The target is a flavoprotein from Streptomyces.

Target sequence: MTAAAPEFTGERLIVMATGGIQTTLLPTWLDWLRTNYPATHVRCVLTPSALRFTTPLACSAFSGGQQPLTDTWNQDIDHAVHVELADWADGIIVHPATFHTVTRLALGITDTPMTLALQCTSAPVVVCPALPPGGSDSPAYRANVATLAERPRTAVLPPTQGVSTSTGRTQIGTAAFFPHALTALEDLKETL

Starting minibinder sequence: HRSSAEEEQEEFFELMLEFEDELYDIIDRYEDNGDDDDDYQEALSRIEQEIQRRYREARRRLR

Predicted starting complex, target first:
Amino acid sequence: MTAAAPEFTGERLIVMATGGIQTTLLPTWLDWLRTNYPATHVRCVLTPSALRFTTPLACSAFSGGQQPLTDTWNQDIDHAVHVELADWADGIIVHPATFHTVTRLALGITDTPMTLALQCTSAPVVVCPALPPGGSDSPAYRANVATLAERPRTAVLPPTQGVSTSTGRTQIGTAAFFPHALTALEDLKETL
Amino acid sequence: HRSSAEEEQEEFFELMLEFEDELYDIIDRYEDNGDDDDDYQEALSRIEQEIQRRYREARRRLR
């Protein structure tokens, strides 16, 4: 376990959260970012499925009043939200990234502002998958991770294997501990 | 003894890892019960309340 906040020099960070239970902790991580990296401007994007685990109000309260974007086209009438996101960021974290999100990114599916921005950005991107039981053994998942690993300025942090407390079986892939995504972003910047 | 800042960071990371374990324990119990049961919603609410308590405590230290 890391005993200190990692070194991170990003100035414009986007945190994108999807429909995994670790999204419940996102407001606390936003507050942690604000406290430990006051020079970093942090923006938050929530998919509709992420709203089952947090709210825009909670994210705003923990980030000093910044409003998150909900990942739908209905939030921008004439503005190209995906261009704004893609051009603004100097680093993007997708945490947690569901199996569904990993698939859309790997296949180049661009059905939302978030997924389109992720294809268009030149910023480094760290993807932190969180998988249901059996997900990491899926041939489709493994192929999609391999595809993402070939993408320039992109890192996929392997999920941590969990053990079910009720069954004792190893089955759950939890998204990497959030601070490790900052280290991965910093590492990607050095290769640019 | 470590610096106060290092101790605070370590305690925070330990707490976040404990919350992650509790969240996955909740999912595991929900899947075992196989329904939209009140135990799942109550456990989520308890964790959310603890996060809110931590938020209020953190805000007071920042003022």

All structures and binding effects described here are computed, and only experiments could confirm them.

The first candidate carries E31D, Q52E, Y55F and A58S, and comes out about level with the starting design in the prediction. On binder helix 2, Y55 rests against target F62 and Q52 grazes it, while neither replacement holds a contact. Binder positions 31 and 58 stay off the target. These F62 contacts appear dispensable, and the starting design remains the incumbent.

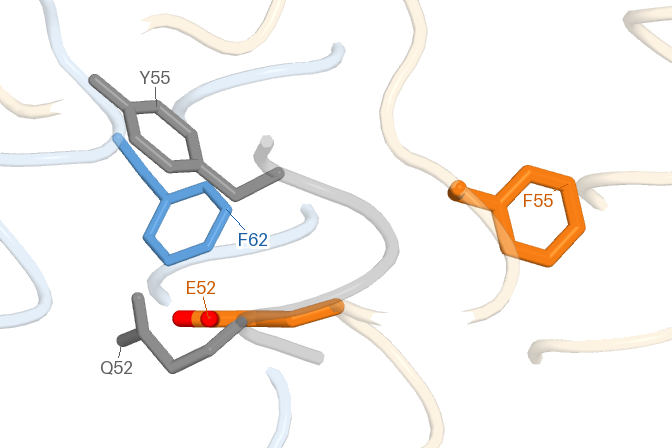
Y55F and Q52E beside target F62, with the old binder overlaid on the new pose, old side chains in gray, new ones in orange and the target in blue. Only one of the repeated predictions is pictured each time, with dashes for its possible hydrogen bonds; the text follows the consensus of the predictions, so the two can differ.

With D37E and Y55H, the prediction is again roughly a tie. Binder position 55 trades packing on target F62 for a histidine hydrogen bond to target D31, and the longer E37 just reaches target R52. The exchange brings no evident gain and is not kept.

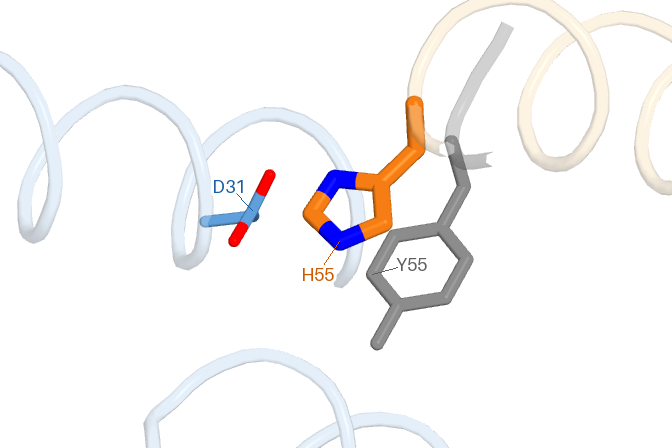
Y55H and target D31, with the old binder overlaid on the new pose.

E20L with Y55F comes out far behind, with no reliable placement on the target. In the incumbent, E20 on helix 1 hydrogen-bonds to target Q22 and lies against target L25. Leucine cannot form that bond, and since Y55F is tolerated in the first candidate, E20L is the likelier cause.

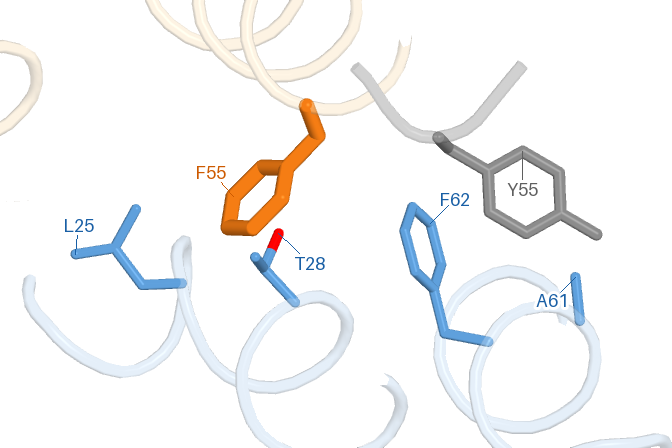
Y55F overlaid on the earlier pose, near target L25, T28, A61 and F62.

Next come D25R, Y40F, E48R and I51T, which together come out ahead in the prediction. On helix 2, Y40 only brushes target F53, whereas F40 settles against target I21, R52 and F53. Unlike the uninvolved E48, R48 reaches target T24 and hydrogen-bonds to the backbone of target F53. Binder T51 keeps the contact with target L25 and adds T28. A better-seated helix 2 plausibly outweighs the hydrogen bond to target T165 that D25R gives up. All four substitutions enter the incumbent.

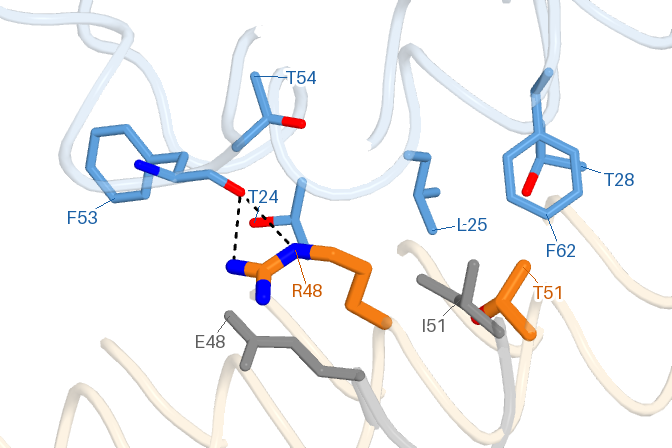
I51T and E48R among target T24, L25, T28, F53, T54 and F62.

F12V, R25E, Q52A and Y55H put the design far behind, and no dependable complex emerges. The incumbent's F12, on helix 1, lies against target T28, W29 and W32, an aromatic patch that valine is probably too small to cover. Binder Q52 now meets target F62, and binder Y55 meets target T28 and D31, so their replacement may also matter. Binder R25 has no contact to lose.

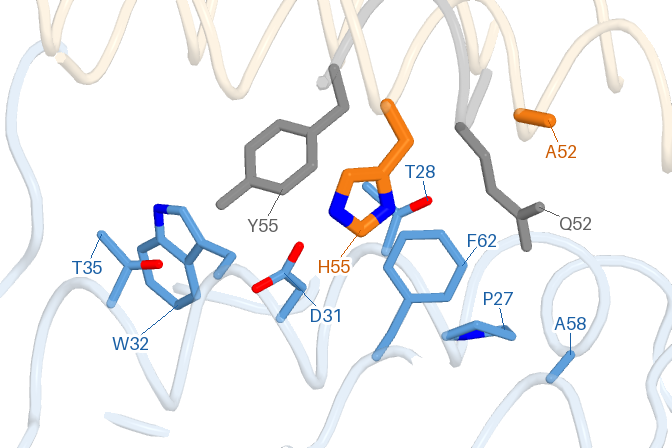
Y55H and Q52A overlaid on the earlier pose, with target P27, T28, D31, W32, T35, A58 and F62.

The candidate with E14Q, L17F, L23F and L44Y finishes far behind the incumbent. Binder F17 and F23 keep the partners of the leucines they replace, and Q14 stays off the target. Binder Y44 even adds hydrogen bonds to target T24 and the F53 backbone. However, binder F40 loses target I21 and F53, and binder D32 loses its bond to target S166. The larger rings may crowd their neighbors out of place.

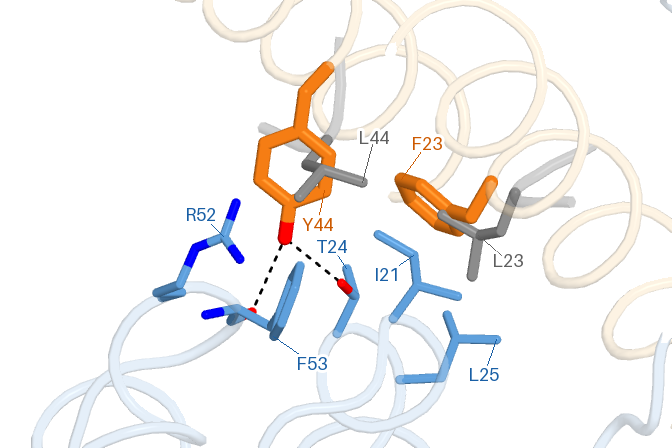
L44Y and L23F against target I21, T24, L25, R52 and F53.

For E20V with Q41W, the prediction falls far behind, leaving the binding pose uncertain. The incumbent's E20 hydrogen-bonds to target Q22, and its Q41, on helix 2, to the backbone of target R52. Valine has no polar group and tryptophan is much bulkier than glutamine, so either substitution could be responsible.

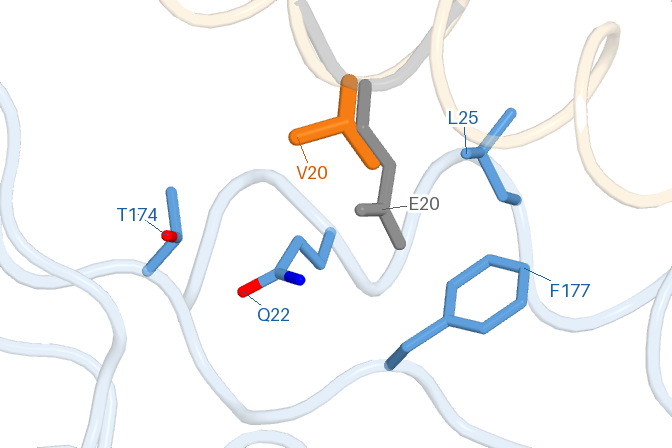
E20V overlaid on the earlier pose, near target Q22, L25, T174 and F177.

Q9M, L23V, Y24V and D28L, all on helix 1, come out far behind. The model cannot place this candidate with confidence. In the incumbent, Q9 hydrogen-bonds to target W32 and N36, Y24 to target Q22, and D28 to target S164 and S166. Nonpolar replacements forfeit those bonds, and the two valines offer less surface to target I21. The damage may well be cumulative.

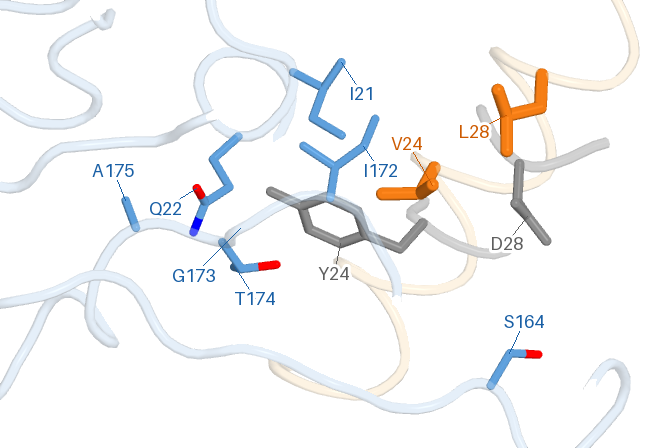
Y24V and D28L with target I21, Q22, S164 and I172 through A175.

I27L and R54K move the design ahead in the prediction. Binder position 27, on helix 1, touches target I21 before and after, and position 54 touches the target in neither form. Leucine's shape may fit better, but the contacts do not explain the gain. Both substitutions are carried forward.

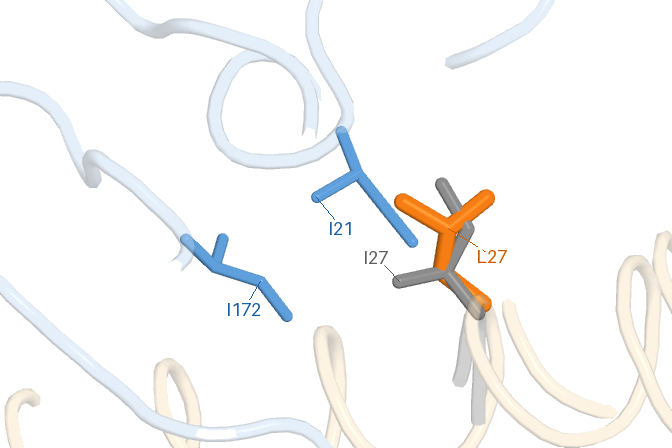
I27L beside target I21 and I172.

Adding L44I and R56Q on helix 2 also comes out ahead. Binder I44 retains the leucine's contacts with target I21, T24 and F53. Where binder R56 only skims target F62, Q56 hydrogen-bonds to target D31. Binder I47 also gains target T24, and R48 gains target P27, suggesting a closer fit along the helix. The pair joins the incumbent, with the credit undivided.

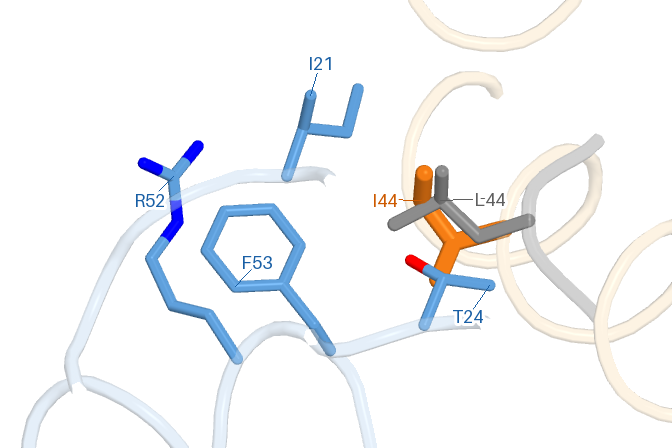
L44I among target I21, T24, R52 and F53.

E20P with F40L lands far behind and yields no trustworthy pose. Proline removes the side chain that bonds to target Q22 and is likely to distort helix 1. Leucine takes away the ring that binder F40 lays against target I21 and F53, which may add to the loss.

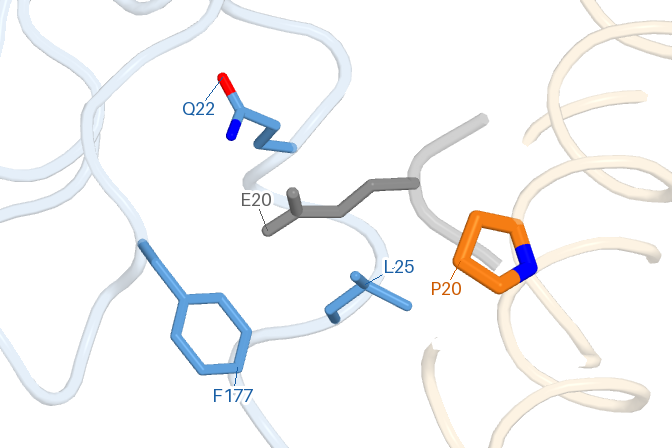
E20P overlaid on the earlier pose, near target Q22, L25 and F177.

The prediction for E6S, F13Q, D32Y and Q52R is far behind the incumbent, with the complex unresolved. The incumbent's F13, on helix 1, covers a broad target patch that includes W29, W32 and F177. Its D32 bonds to target S166, its Q52 rests on target F62, and its E6 grazes target A3. Lost packing, a lost bond or added bulk could each contribute, and this candidate cannot separate them.

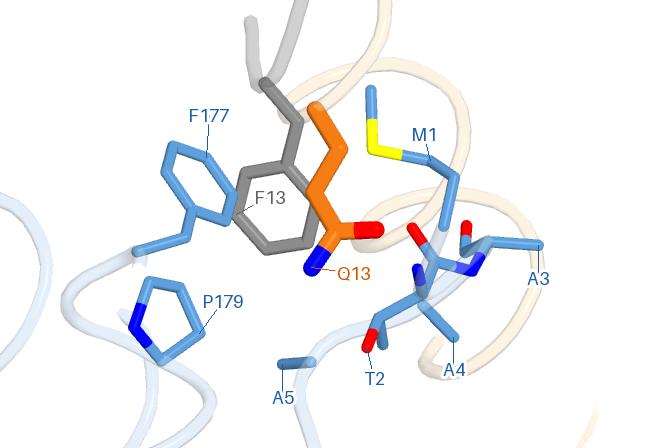
F13Q overlaid on the earlier pose, with target M1 through A5, F177 and P179.

Q9S and I44T come out behind. The short S9 still touches target A4 but loses A5 and the hydrogen bonds to target W32 and N36. On helix 2, T44 keeps target I21 while letting go of T24 and F53. Reduced reach at both sites is a reasonable explanation.

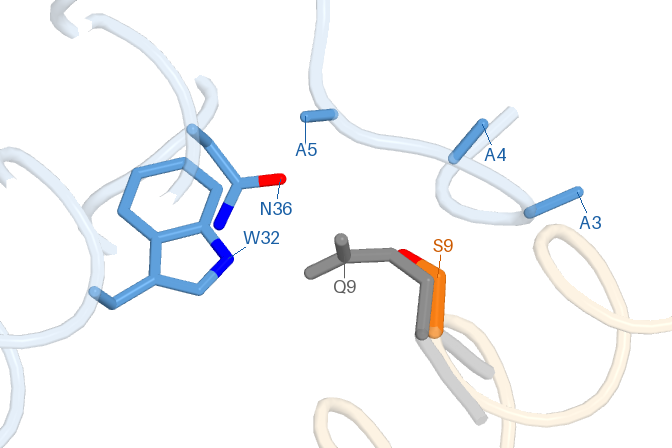
Q9S beside target A3, A4, A5, W32 and N36.

Combining E6M, Q9V, L17F and D28N leaves the design far behind, without a credible docked structure. Valine cannot reproduce the bonds from binder Q9 to target W32 and N36, and it favors helices less. The other substitutions alter binder contacts with target A3 (from E6), M1 and F177 (from L17) and S164 (from D28), so the cause stays open.

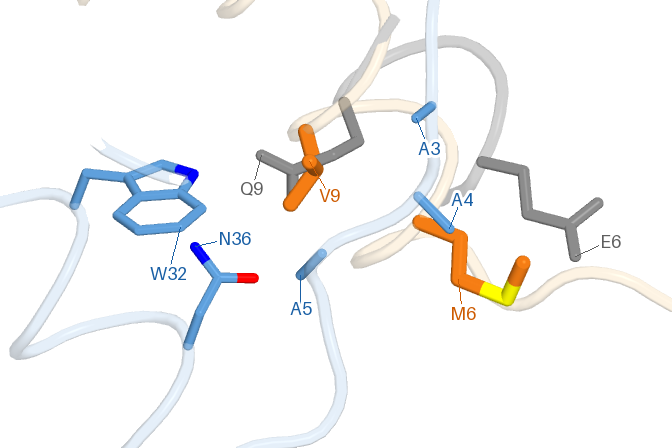
Q9V and E6M near target A3, A4, A5, W32 and N36.

F12A plus F40V ends up far behind, and its position on the target is undetermined. Each helix loses an aromatic ring: binder F12 from target T28, W29 and W32, and binder F40 from target I21 and F53. The small replacements presumably leave both patches poorly covered.

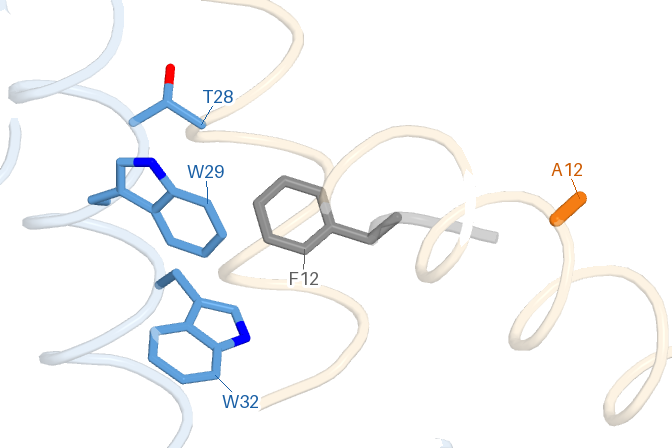
F12A overlaid on the earlier pose, facing target T28, W29 and W32.

With F12Y and Y24G, the candidate comes out far behind in the prediction. Binder Y12 preserves the phenylalanine's packing and adds a hydrogen bond to the backbone of target T28. Binder Y24, however, spans target I21, Q22, I172 and T174 and bonds to Q22, while G24 hardly reaches I172. Helix 2 also loses contacts made by Q41, I47 and R48. Glycine, which empties the site and destabilizes helices, is the more probable culprit.

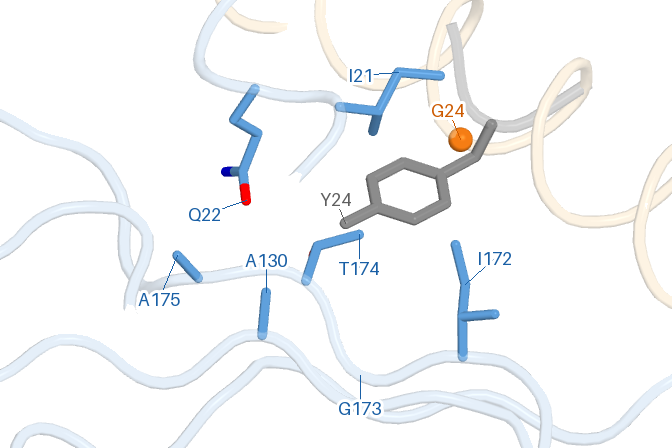
Y24G with target I21, Q22, A130 and I172 through A175.

S4P, F13D, F19A and Y55H come out ahead and form the new incumbent. Of the broad patch under binder F13, D13 keeps only target F177. Binder A19 still touches target L25, and P4 stays clear of the target. Binder H55 retains target T28 but gives up D31, W32 and a bond to T35. Elsewhere, binder R48 and Q49 gain target F62, while binder Q9 loses its bond to target N36 and I44 loses target I21 and T24. These contacts do not readily explain the improvement. They do suggest that losing the F13 ring is not enough to account for the earlier result with F13Q.

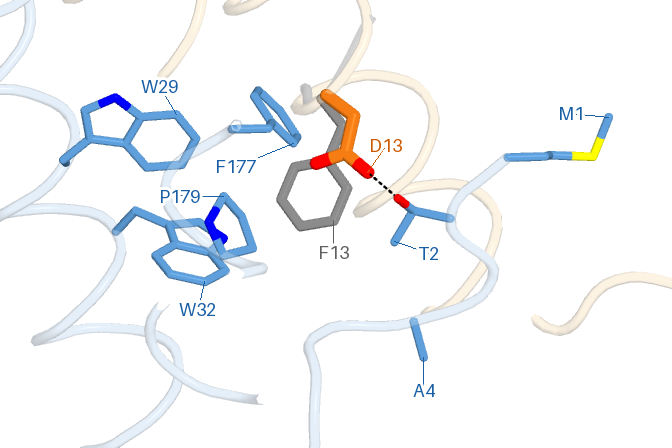
F13D with target M1, T2, A4, W29, W32, F177 and P179.

A19W, E20Y, L23F and Q52L fall far behind, with no well-defined complex. Large rings replace the binder side chains facing target I21, Q22, T24 and L25, probably crowding that surface and disrupting the bond from binder E20 to Q22. Leucine also cannot make the hydrogen bonds that binder Q52 now forms with target T28 and D31.

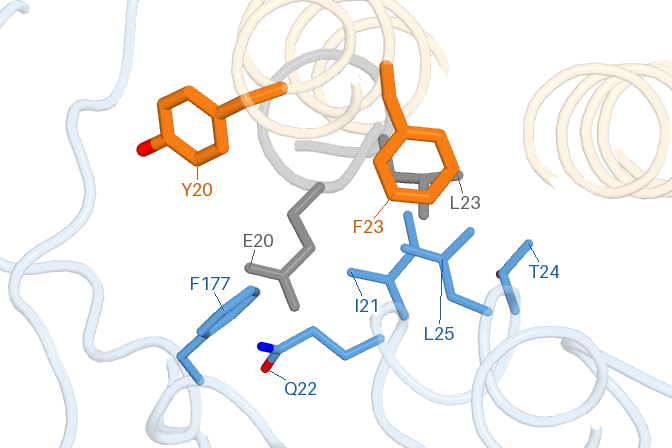
E20Y and L23F overlaid on the earlier pose, near target I21, Q22, T24, L25 and F177.

The best design overall is the incumbent carrying S4P, F13D, F19A, D25R, I27L, Y40F, L44I, E48R, I51T, R54K, Y55H and R56Q. It comes out far ahead of the start in the prediction, and its interface is modelled with confidence.

Final sequence: HRSPAEEEQEEFDELMLEAEDELYRILDRYEDNGDDDDDFQEAISRIRQETQRKHQEARRRLR

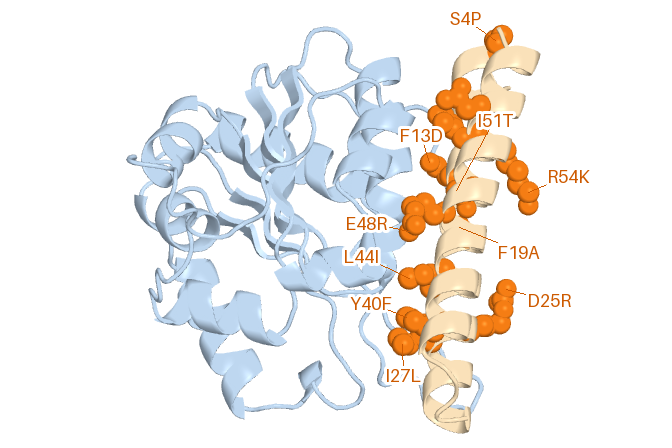
The whole final complex, with the target in pale blue, the binder in pale orange and side chains that differ from the start as orange spheres.

The predictions favor a binder that engages this target with both helices, though every preference is inferred from grouped substitutions. On helix 1, they favor an aromatic F12 against target T28, W29 and W32, and Y24 across target I21, Q22 and T174. Aliphatic side chains at binder M16, L23 and L27 cover the surface around target I21 and L25. Polar side chains complete this face, with binder Q9 bonding to target W32, E20 to target Q22 and D28 to target S164. Binder positions 13 and 19 do not need their original rings.

On helix 2, the predictions favor hydrophobic F40 and I44 at target F53, with binder Q41 and R48 reaching the backbone of target R52 and F53, respectively. Further along, binder Q52 and Q56 hydrogen-bond to target D31, and binder R59 forms a salt bridge with it. The changes to avoid are those that recur in candidates predicted to fall behind: replacing the hydrogen-bonding side chains at binder positions 9, 20 and 28, shrinking the aromatics at 12, 24 and 40, and adding bulky rings near target I21, T24 and L25, as at binder positions 23 and 44.